User: The target is Toxin YoeB from Candidatus Kaiserbacteria, possibly one domain of it, and the binder is a nanobody.
Target sequence: MIIGYDRTFEKKYAKLSQKVREQFKKRRDLFIQDPYHPLLYNHALHEPYAGCRCISVTGDYRAIFYHVSDSIVRFINIGTHHELFGT
Starting binder sequence: QVQLQESGGGLVQAGGSLRLSCTASGRTFRLLEMGWFRQAPGKEREFVATVTTSSGRTDYADSVKGRFTISRDNAKNTVYLQMNSLKPEDTAVYYCAASDFLVGRSEFLYDYWGQGTQVTVSS

A model of the two together, with the target as the first chain:
Amino acid sequence: MIIGYDRTFEKKYAKLSQKVREQFKKRRDLFIQDPYHPLLYNHALHEPYAGCRCISVTGDYRAIFYHVSDSIVRFINIGTHHELFGT
Amino acid sequence: QVQLQESGGGLVQAGGSLRLSCTASGRTFRLLEMGWFRQAPGKEREFVATVTTSSGRTDYADSVKGRFTISRDNAKNTVYLQMNSLKPEDTAVYYCAASDFLVGRSEFLYDYWGQGTQVTVSS
């Protein structure tokens, strides 16, 4: 599986605490092993993120991604549920 | 698991040149991107250059464009940083970094780091 990161993700990721950054890496590695592992809560999103999916990083932090192909994934945003979805 | 070892640092006069090397060992077949970062005393670590292992696509910080060239030798799992027209402002510890992913300039997304090599440019 090839994973890329867009500029919005990169900028927000750099501003996260070290703890949250390290947790993202653990969840990314779990996602590579088993994309639908129950801990990830991997699910499709609707507007404004129609065509994207979301995984849980912490109890509050989420990462948004989409499939470029069956073997290529691109992470496009990361943040708290409120930051990403307004709730 | 990947280990990175830098070499080629040293003392050079302004206007001079140095060539840094970084050799990767371990599970290197997954590496998709390798690059260089640098940290001057009292400053944050900053991006210098990257190269993708598959396509050979490169990227450079504006401060080094035209003076520095990153290259790779996939047979040796080695990347090089040719540094020409060196300035005192280039004085820093230079770190090799690598990732299993396409991470570009994003320091905190690189998983593997070398211990660093000192480059000192005297006026």
Nothing here is measured in a lab: the structures are modelled, and each effect is called from a structure prediction model's score for the interface. The first mutant carries F101S and F108E, both in the binder's CDR3 loop. What do they do?

Model: The mutant is predicted to bind far more weakly, so the starting design remains the current lead. There, binder F101 sits against target I3, R28 and I32, while F108 covers Y13, A14 and R21 and its backbone hydrogen-bonds to K25. With both changed, the model finds no reliable placement. A likely reason is that small, polar serine and charged glutamate give up nonpolar aromatic surface, though the pair can't be split.

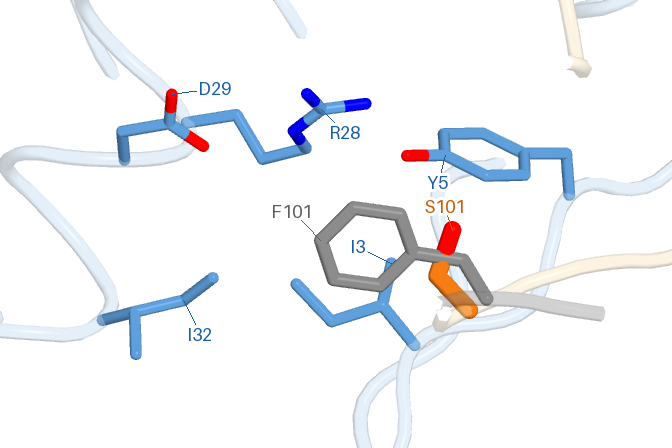
Binder F101S laid onto the earlier design's pose, with the old side chain gray, the new one orange and target residues I3, Y5, R28, D29 and I32 blue. These views use one predicted model apiece and draw its polar contacts as dashes; only those that persist from model to model count as bonds in the text.

User: What if F101 becomes glutamine instead, F101Q, together with S106F in the same loop?

Model: This one also ranks far lower, and the current lead stays. F101 again loses its aromatic ring, this time to a polar amide. S106 hydrogen-bonds to target E10 and rests against it; phenylalanine can't make that side-chain hydrogen bond. Either loss might matter, but the predicted pose is too uncertain to show which.

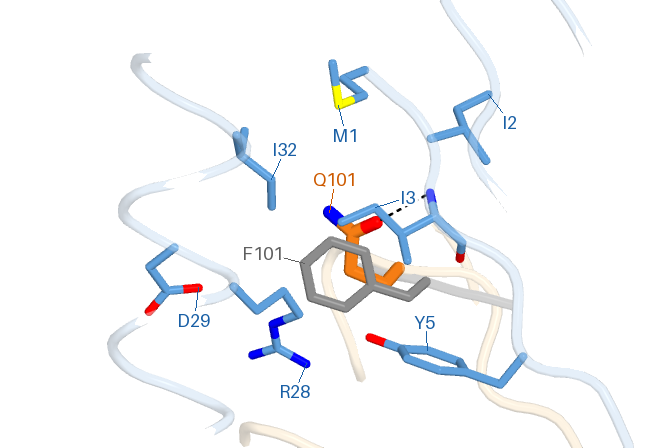
Binder F101Q beside target residues M1, I2, I3, Y5, R28, D29 and I32.

User: Next are V103D and L109Y, also in CDR3.

Model: Affinity is expected to fall sharply, and the current lead is unchanged. V103 lies against target Y5, and L109 fits among Y5, F9 and Y13. The mutations put a charge at the first position and a bulkier, partly polar ring at the second. A charge beside that mostly aromatic patch is a plausible problem, but no dependable contacts remain to confirm it.

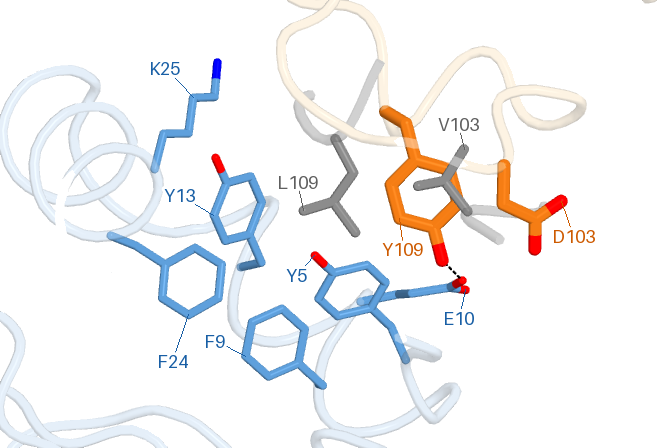
Binder V103D and L109Y beside target residues Y5, F9, E10, Y13, F24 and K25.

User: And L102V with L109S?

Model: The mutant ranks far worse than the current lead, which is kept. L102 touches target I2 with its side chain and pairs backbone to backbone with I3. Valine is still nonpolar, only smaller, whereas serine at 109 is both small and polar. Lost nonpolar surface near Y5, F9 and Y13 may explain the drop, but the model settles on no clear pose, and the two effects stay tangled.

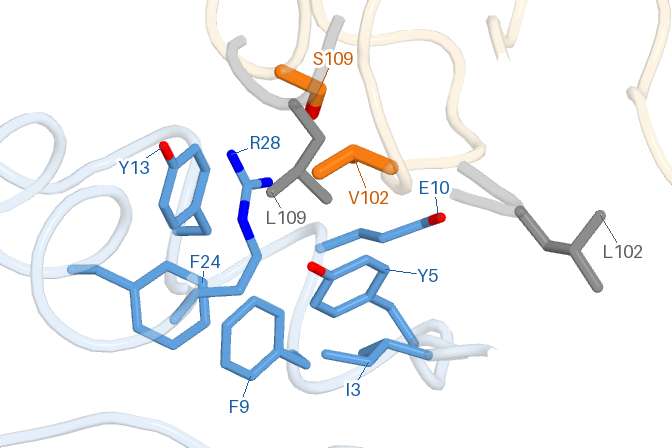
Binder L102V and L109S beside target residues I3, Y5, F9, E10, Y13, F24 and R28.

User: Now L32R, in the CDR1 loop, combined with S106G in CDR3.

Model: The pair is predicted to bind more tightly, and it becomes the current lead. R32 still rests on target I2, as L32 did. G106 gives up the serine's hydrogen bond and keeps only a marginal contact with E10. Meanwhile L102, itself unchanged, adds a backbone-to-backbone hydrogen bond with Y5. That extra pairing may outweigh the lost one, though neither mutation can be credited alone.

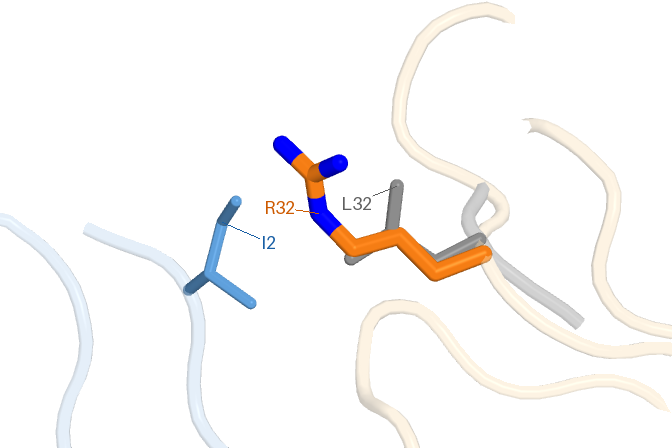
Binder L32R beside target residue I2.

User: Into that lead go D100V and F108Y, both in CDR3.

Model: The predicted affinity is about the same, so neither mutation is carried forward. Position 100 has no steady contact with the target before or after. Y108 keeps everything F108 had: Y13, A14, R21 and the backbone hydrogen bond to K25. Elsewhere, binder R105 now lies against target R7, while D111 loses its salt bridge with R28. An aromatic ring at 108 seems to be what counts, with or without the hydroxyl.

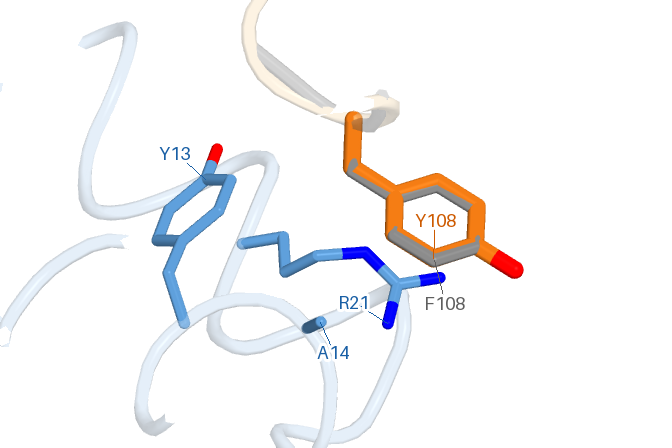
Binder F108Y beside target residues Y13, A14 and R21.

User: How about R32E in CDR1 with L109V in CDR3?

Model: It is expected to reduce affinity greatly, and the current lead holds. R32 touches target I2, and glutamate there reverses the charge. L109V keeps a nonpolar side chain but shortens it, which could leave the pocket formed by Y5, F9 and Y13 less well filled. With no trustworthy pose, the share of each mutation is unknown.

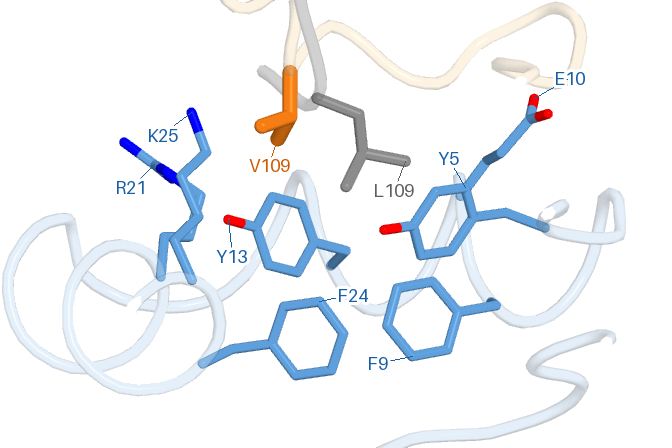
Binder L109V laid onto the earlier design's pose, beside target residues Y5, F9, E10, Y13, R21, F24 and K25.

User: F108Y comes up again, now with T52I in the CDR2 loop.

Model: No real change is predicted, and the current lead stays as it is. Residue 52 makes no steady contact with the target as threonine or as isoleucine. Y108 once more reproduces the contacts of F108, including the backbone hydrogen bond to K25. With the same interface on both sides of the comparison, an even result is unsurprising.

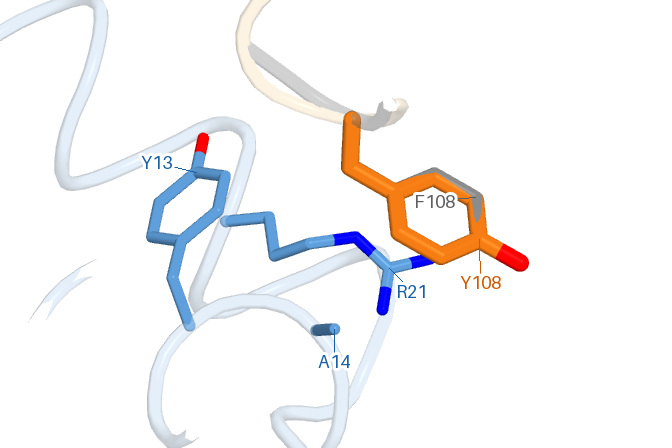
Binder F108Y beside target residues Y13, A14 and R21.

User: Keep F108Y, but pair it with L109E.

Model: This mutant ranks far lower, so the current lead is kept. F108Y has twice come out level in other pairs, which points suspicion at L109E. Glutamate would place a negative charge where leucine sits among target Y5, F9 and Y13, and that is a poor match for a largely nonpolar patch. The contacts can't verify this, because the model no longer places the loop with confidence.

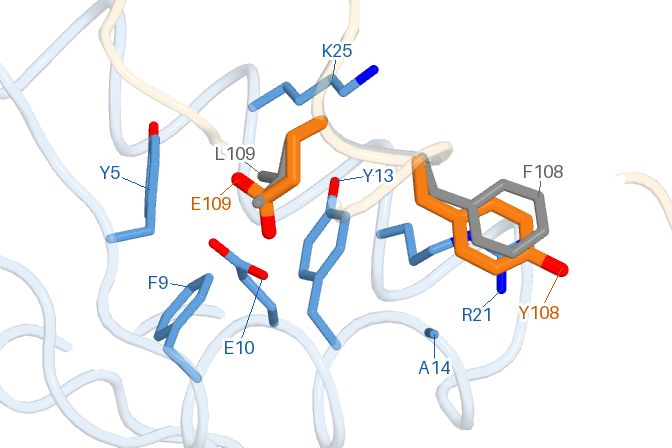
Binder F108Y and L109E laid onto the earlier design's pose, beside target residues Y5, F9, E10, Y13, A14, R21 and K25.

User: A milder swap at that position: L109M, along with G106Q.

Model: It is predicted to bind more weakly, though the drop is less severe than for the other L109 mutants so far. The current lead remains. Q106 now lies on target Y5. M109 keeps Y5 and Y13, loses F9, and picks up F24 and K25, with a backbone hydrogen bond to K25. The whole pose differs, so these contacts aren't a like-for-like swap, and they don't explain the lower rank.

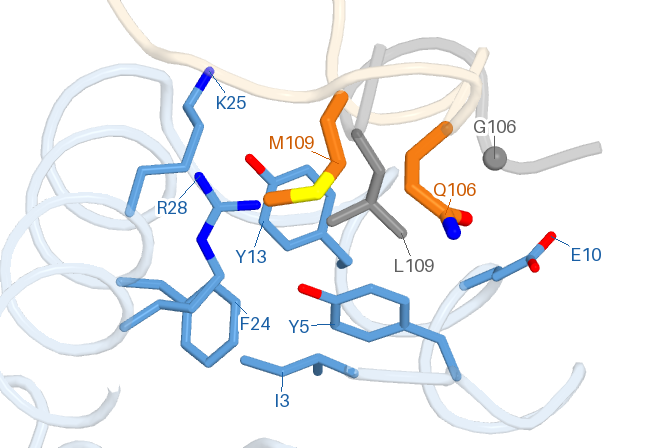
Binder G106Q and L109M beside target residues I3, Y5, E10, Y13, F24, K25 and R28.

User: What about two arginines, V103R and L109R?

Model: Affinity is expected to drop steeply, and the current lead stands. Both replaced residues are nonpolar and meet target Y5, with L109 also reaching F9 and Y13. Two long, positively charged side chains probably fit that surface badly, especially with target K25 and R28 nearby. No settled pose is predicted, so this remains an inference.

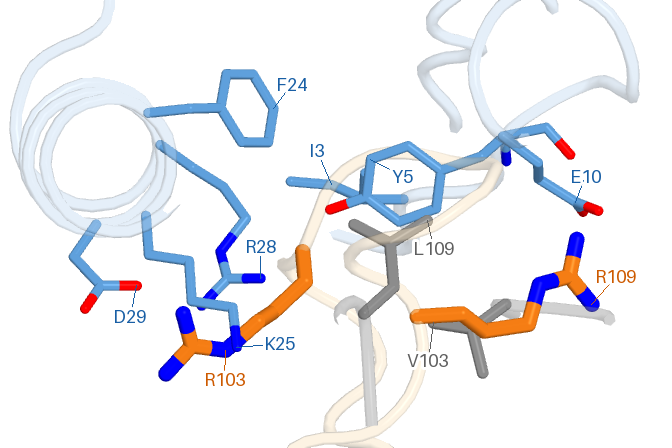
Binder V103R and L109R laid onto the earlier design's pose, beside target residues I3, Y5, E10, F24, K25, R28 and D29.

User: Then V103Y with its neighbour, G104S.

Model: The mutant ranks far worse, and the current lead is unchanged. Y103 has only fleeting contact with target Y5 and E10, where V103 sat firmly on Y5. S104 does gain a hydrogen bond to E10, and so does the backbone of R105, but L102 loses its backbone pairing with Y5. Tyrosine's bulk may disturb this stretch, and the new bonds to E10 don't make up for it in the prediction.

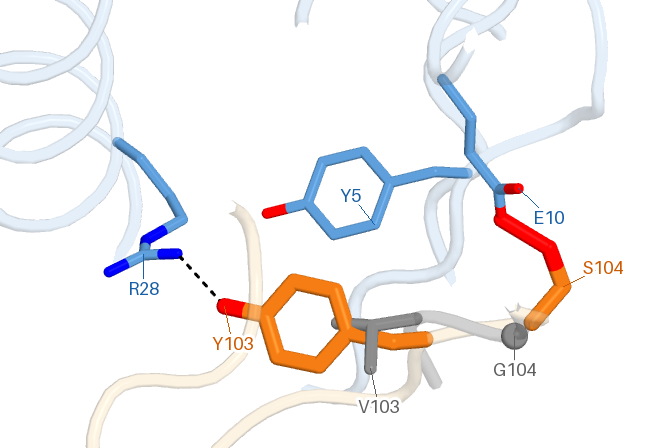
Binder V103Y and G104S beside target residues Y5, E10 and R28.

User: Next, F101E and L109V.

Model: Predicted binding is again much weaker, so the current lead carries on. F101 sits by target I3, R28 and I32. Glutamate could in principle attract R28, but it gives up the nonpolar ring beside the two isoleucines. L109V trims the side chain facing Y5, F9 and Y13. The pose is unreliable and the two mutations can't be separated.

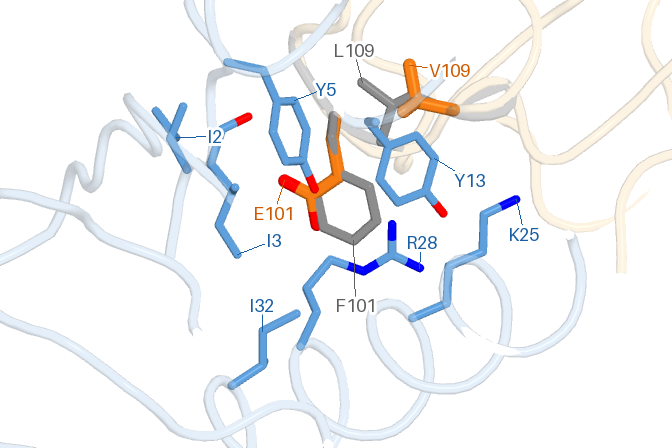
Binder F101E and L109V laid onto the earlier design's pose, beside target residues I2, I3, Y5, Y13, K25, R28 and I32.

User: And F108Y with L109K?

Model: It ranks far below the current lead, which is retained. As F108Y is tolerated in two other pairs, L109K is the likelier cause. Lysine brings a positive charge to the spot where leucine meets Y5, F9 and Y13. Both signs of charge have now been tried at 109, and each came with a steep predicted loss and no dependable pose.

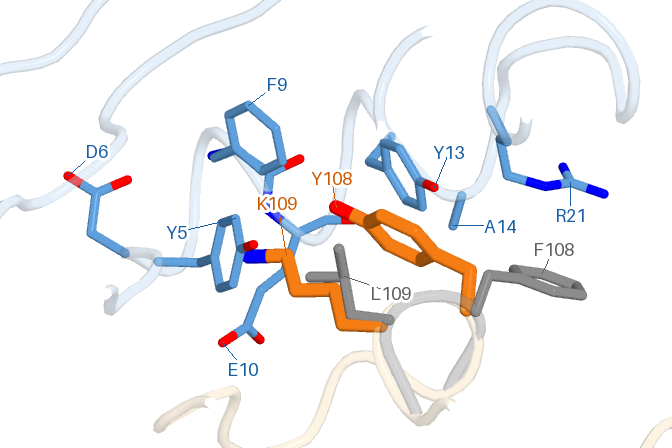
Binder F108Y and L109K laid onto the earlier design's pose, beside target residues Y5, D6, F9, E10, Y13, A14 and R21.

User: L102N together with G106A?

Model: This pair is expected to reduce affinity strongly, leaving the current lead in place. L102 touches target I2 and pairs through its backbone with I3 and Y5; N102 has no steady contact at all. A106 rests on E10, Y110 gains a backbone hydrogen bond to K25, and binder R105 moves away from the like charge of target R7. Those gains evidently don't compensate, perhaps because polar asparagine suits I2 poorly.

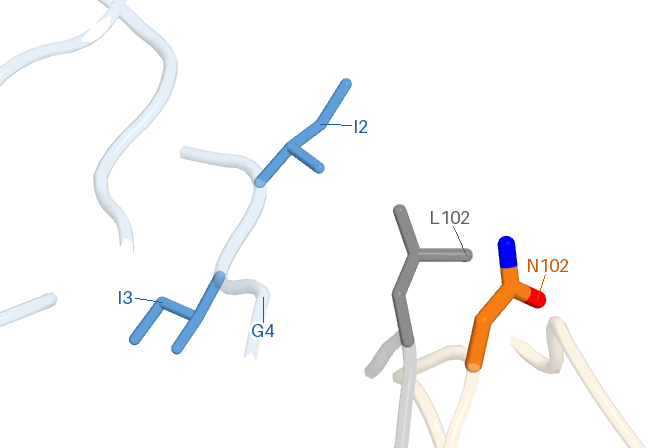
Binder L102N beside target residues I2, I3 and G4.

User: Now methionine at both phenylalanines: F101M and F108M.

Model: The mutant is predicted to bind far more weakly, and the current lead stays. Methionine is nonpolar and fairly large, so greasiness alone doesn't seem to be enough. What both positions lose is the aromatic ring, at I3, R28 and I32 for F101 and at Y13, A14 and R21 for F108. Without a confident pose, which loss matters more is open.

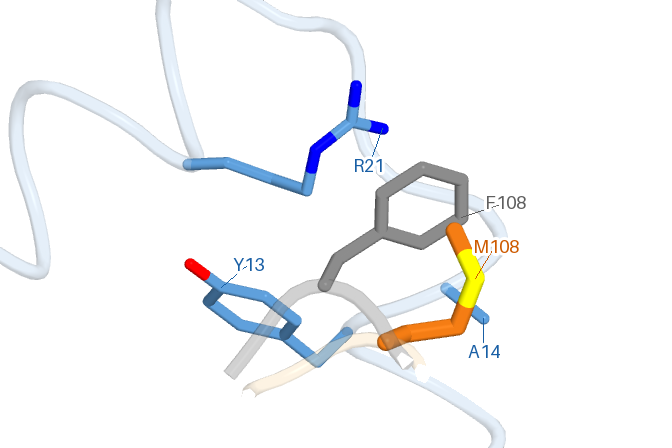
Binder F108M beside target residues Y13, A14 and R21.

User: And F101L with F108Q?

Model: Again it ranks far lower, with the current lead kept. Leucine at 101 is nonpolar but has no ring; glutamine at 108 is polar and has none either. That fits the idea that aromatic side chains suit these places, but both changed at once and the model offers no firm placement.

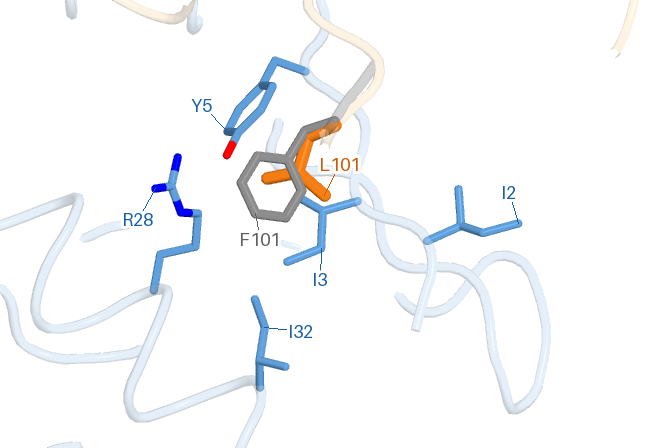
Binder F101L laid onto the earlier design's pose, beside target residues I2, I3, Y5, R28 and I32.

User: F108Y once more, this time with E33T in CDR1.

Model: This mutant ranks better and becomes the current lead, so both mutations are carried forward. Residue 33 has no steady contact with the target either way, and Y108 holds the same contacts as F108. The visible difference is that the backbones of G104, R105 and G106 all now hydrogen-bond to target E10. Those bonds may account for the gain, but how the mutations bring them about isn't clear from the contacts.

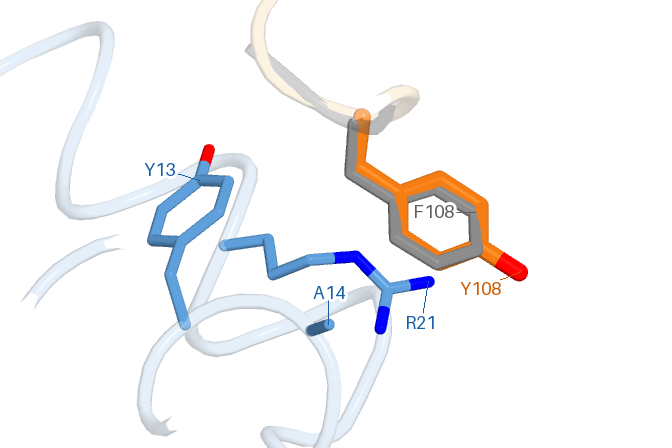
Binder F108Y beside target residues Y13, A14 and R21.

User: Starting from there, G104N and Y108E.

Model: It is predicted to bind more weakly, and the current lead is kept. N104 preserves the backbone hydrogen bond to E10. E108 still lies against Y13, A14 and R21, but the backbone hydrogen bond to K25 disappears. Losing that bond and the aromatic ring is a reasonable explanation, though G104N may contribute.

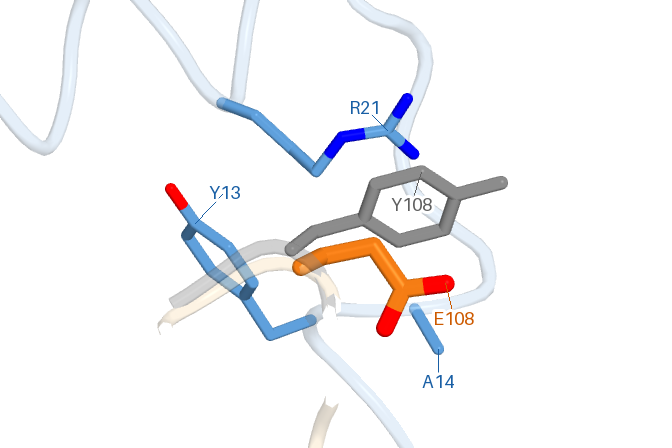
Binder Y108E beside target residues Y13, A14 and R21.

User: Which design stands at the end, and how does it compare with the start?

Model: The overall best is the mutant that added E33T and F108Y to L32R and S106G. It ranks far higher than the starting design, with a confidently predicted interface.
Final binder sequence: QVQLQESGGGLVQAGGSLRLSCTASGRTFRLRTMGWFRQAPGKEREFVATVTTSSGRTDYADSVKGRFTISRDNAKNTVYLQMNSLKPEDTAVYYCAASDFLVGRGEYLYDYWGQGTQVTVSS

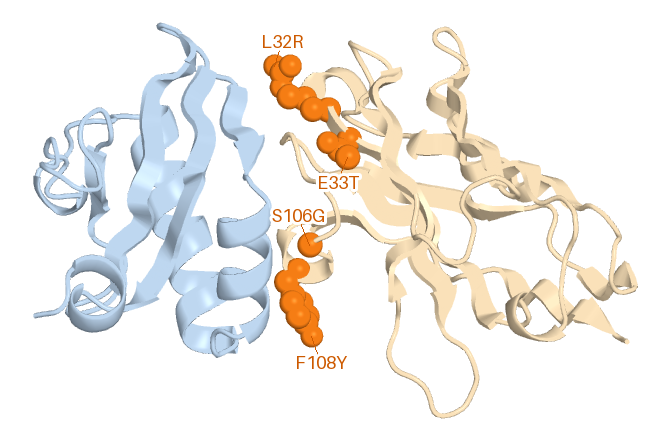
The whole final complex, with the target pale blue, the binder pale orange and the side chains that differ from the start shown as orange spheres.

User: So what does this target want from a binder?

Model: The predictions favor a mostly nonpolar, aromatic CDR3. F101 belongs beside target I3, R28 and I32: serine, glutamine, glutamate, methionine and leucine all came with steep drops, though always alongside a second mutation. L102 serves I2 and pairs by backbone with I3 and Y5; neither valine nor asparagine held up in its pair. V103 against Y5 is best left as a modest nonpolar residue, since aspartate, arginine and tyrosine all sat in much weaker mutants.

L109, among Y5, F9, E10 and Y13, looks the least forgiving. Charged, polar, shorter and bulkier replacements all fell, and methionine fell less far. Position 108 wants an aromatic ring near Y13, A14 and R21: phenylalanine and tyrosine both serve, while glutamate, glutamine and methionine appeared only in weaker pairs.

Around E10, the backbones of residues 104 to 106 do the work in the final design. Glycine at 106 is favored, while phenylalanine, glutamine and alanine there came in losing pairs. D111, never mutated, forms a salt bridge with K25 and is sensibly kept. In CDR1, arginine at 32 is accepted beside I2, whereas glutamate appeared only in a much weaker pair.

The main things to avoid are charges at 103 and 109 and the loss of the rings at 101 and 108. As mutations came in pairs, the blame for any single one stays provisional.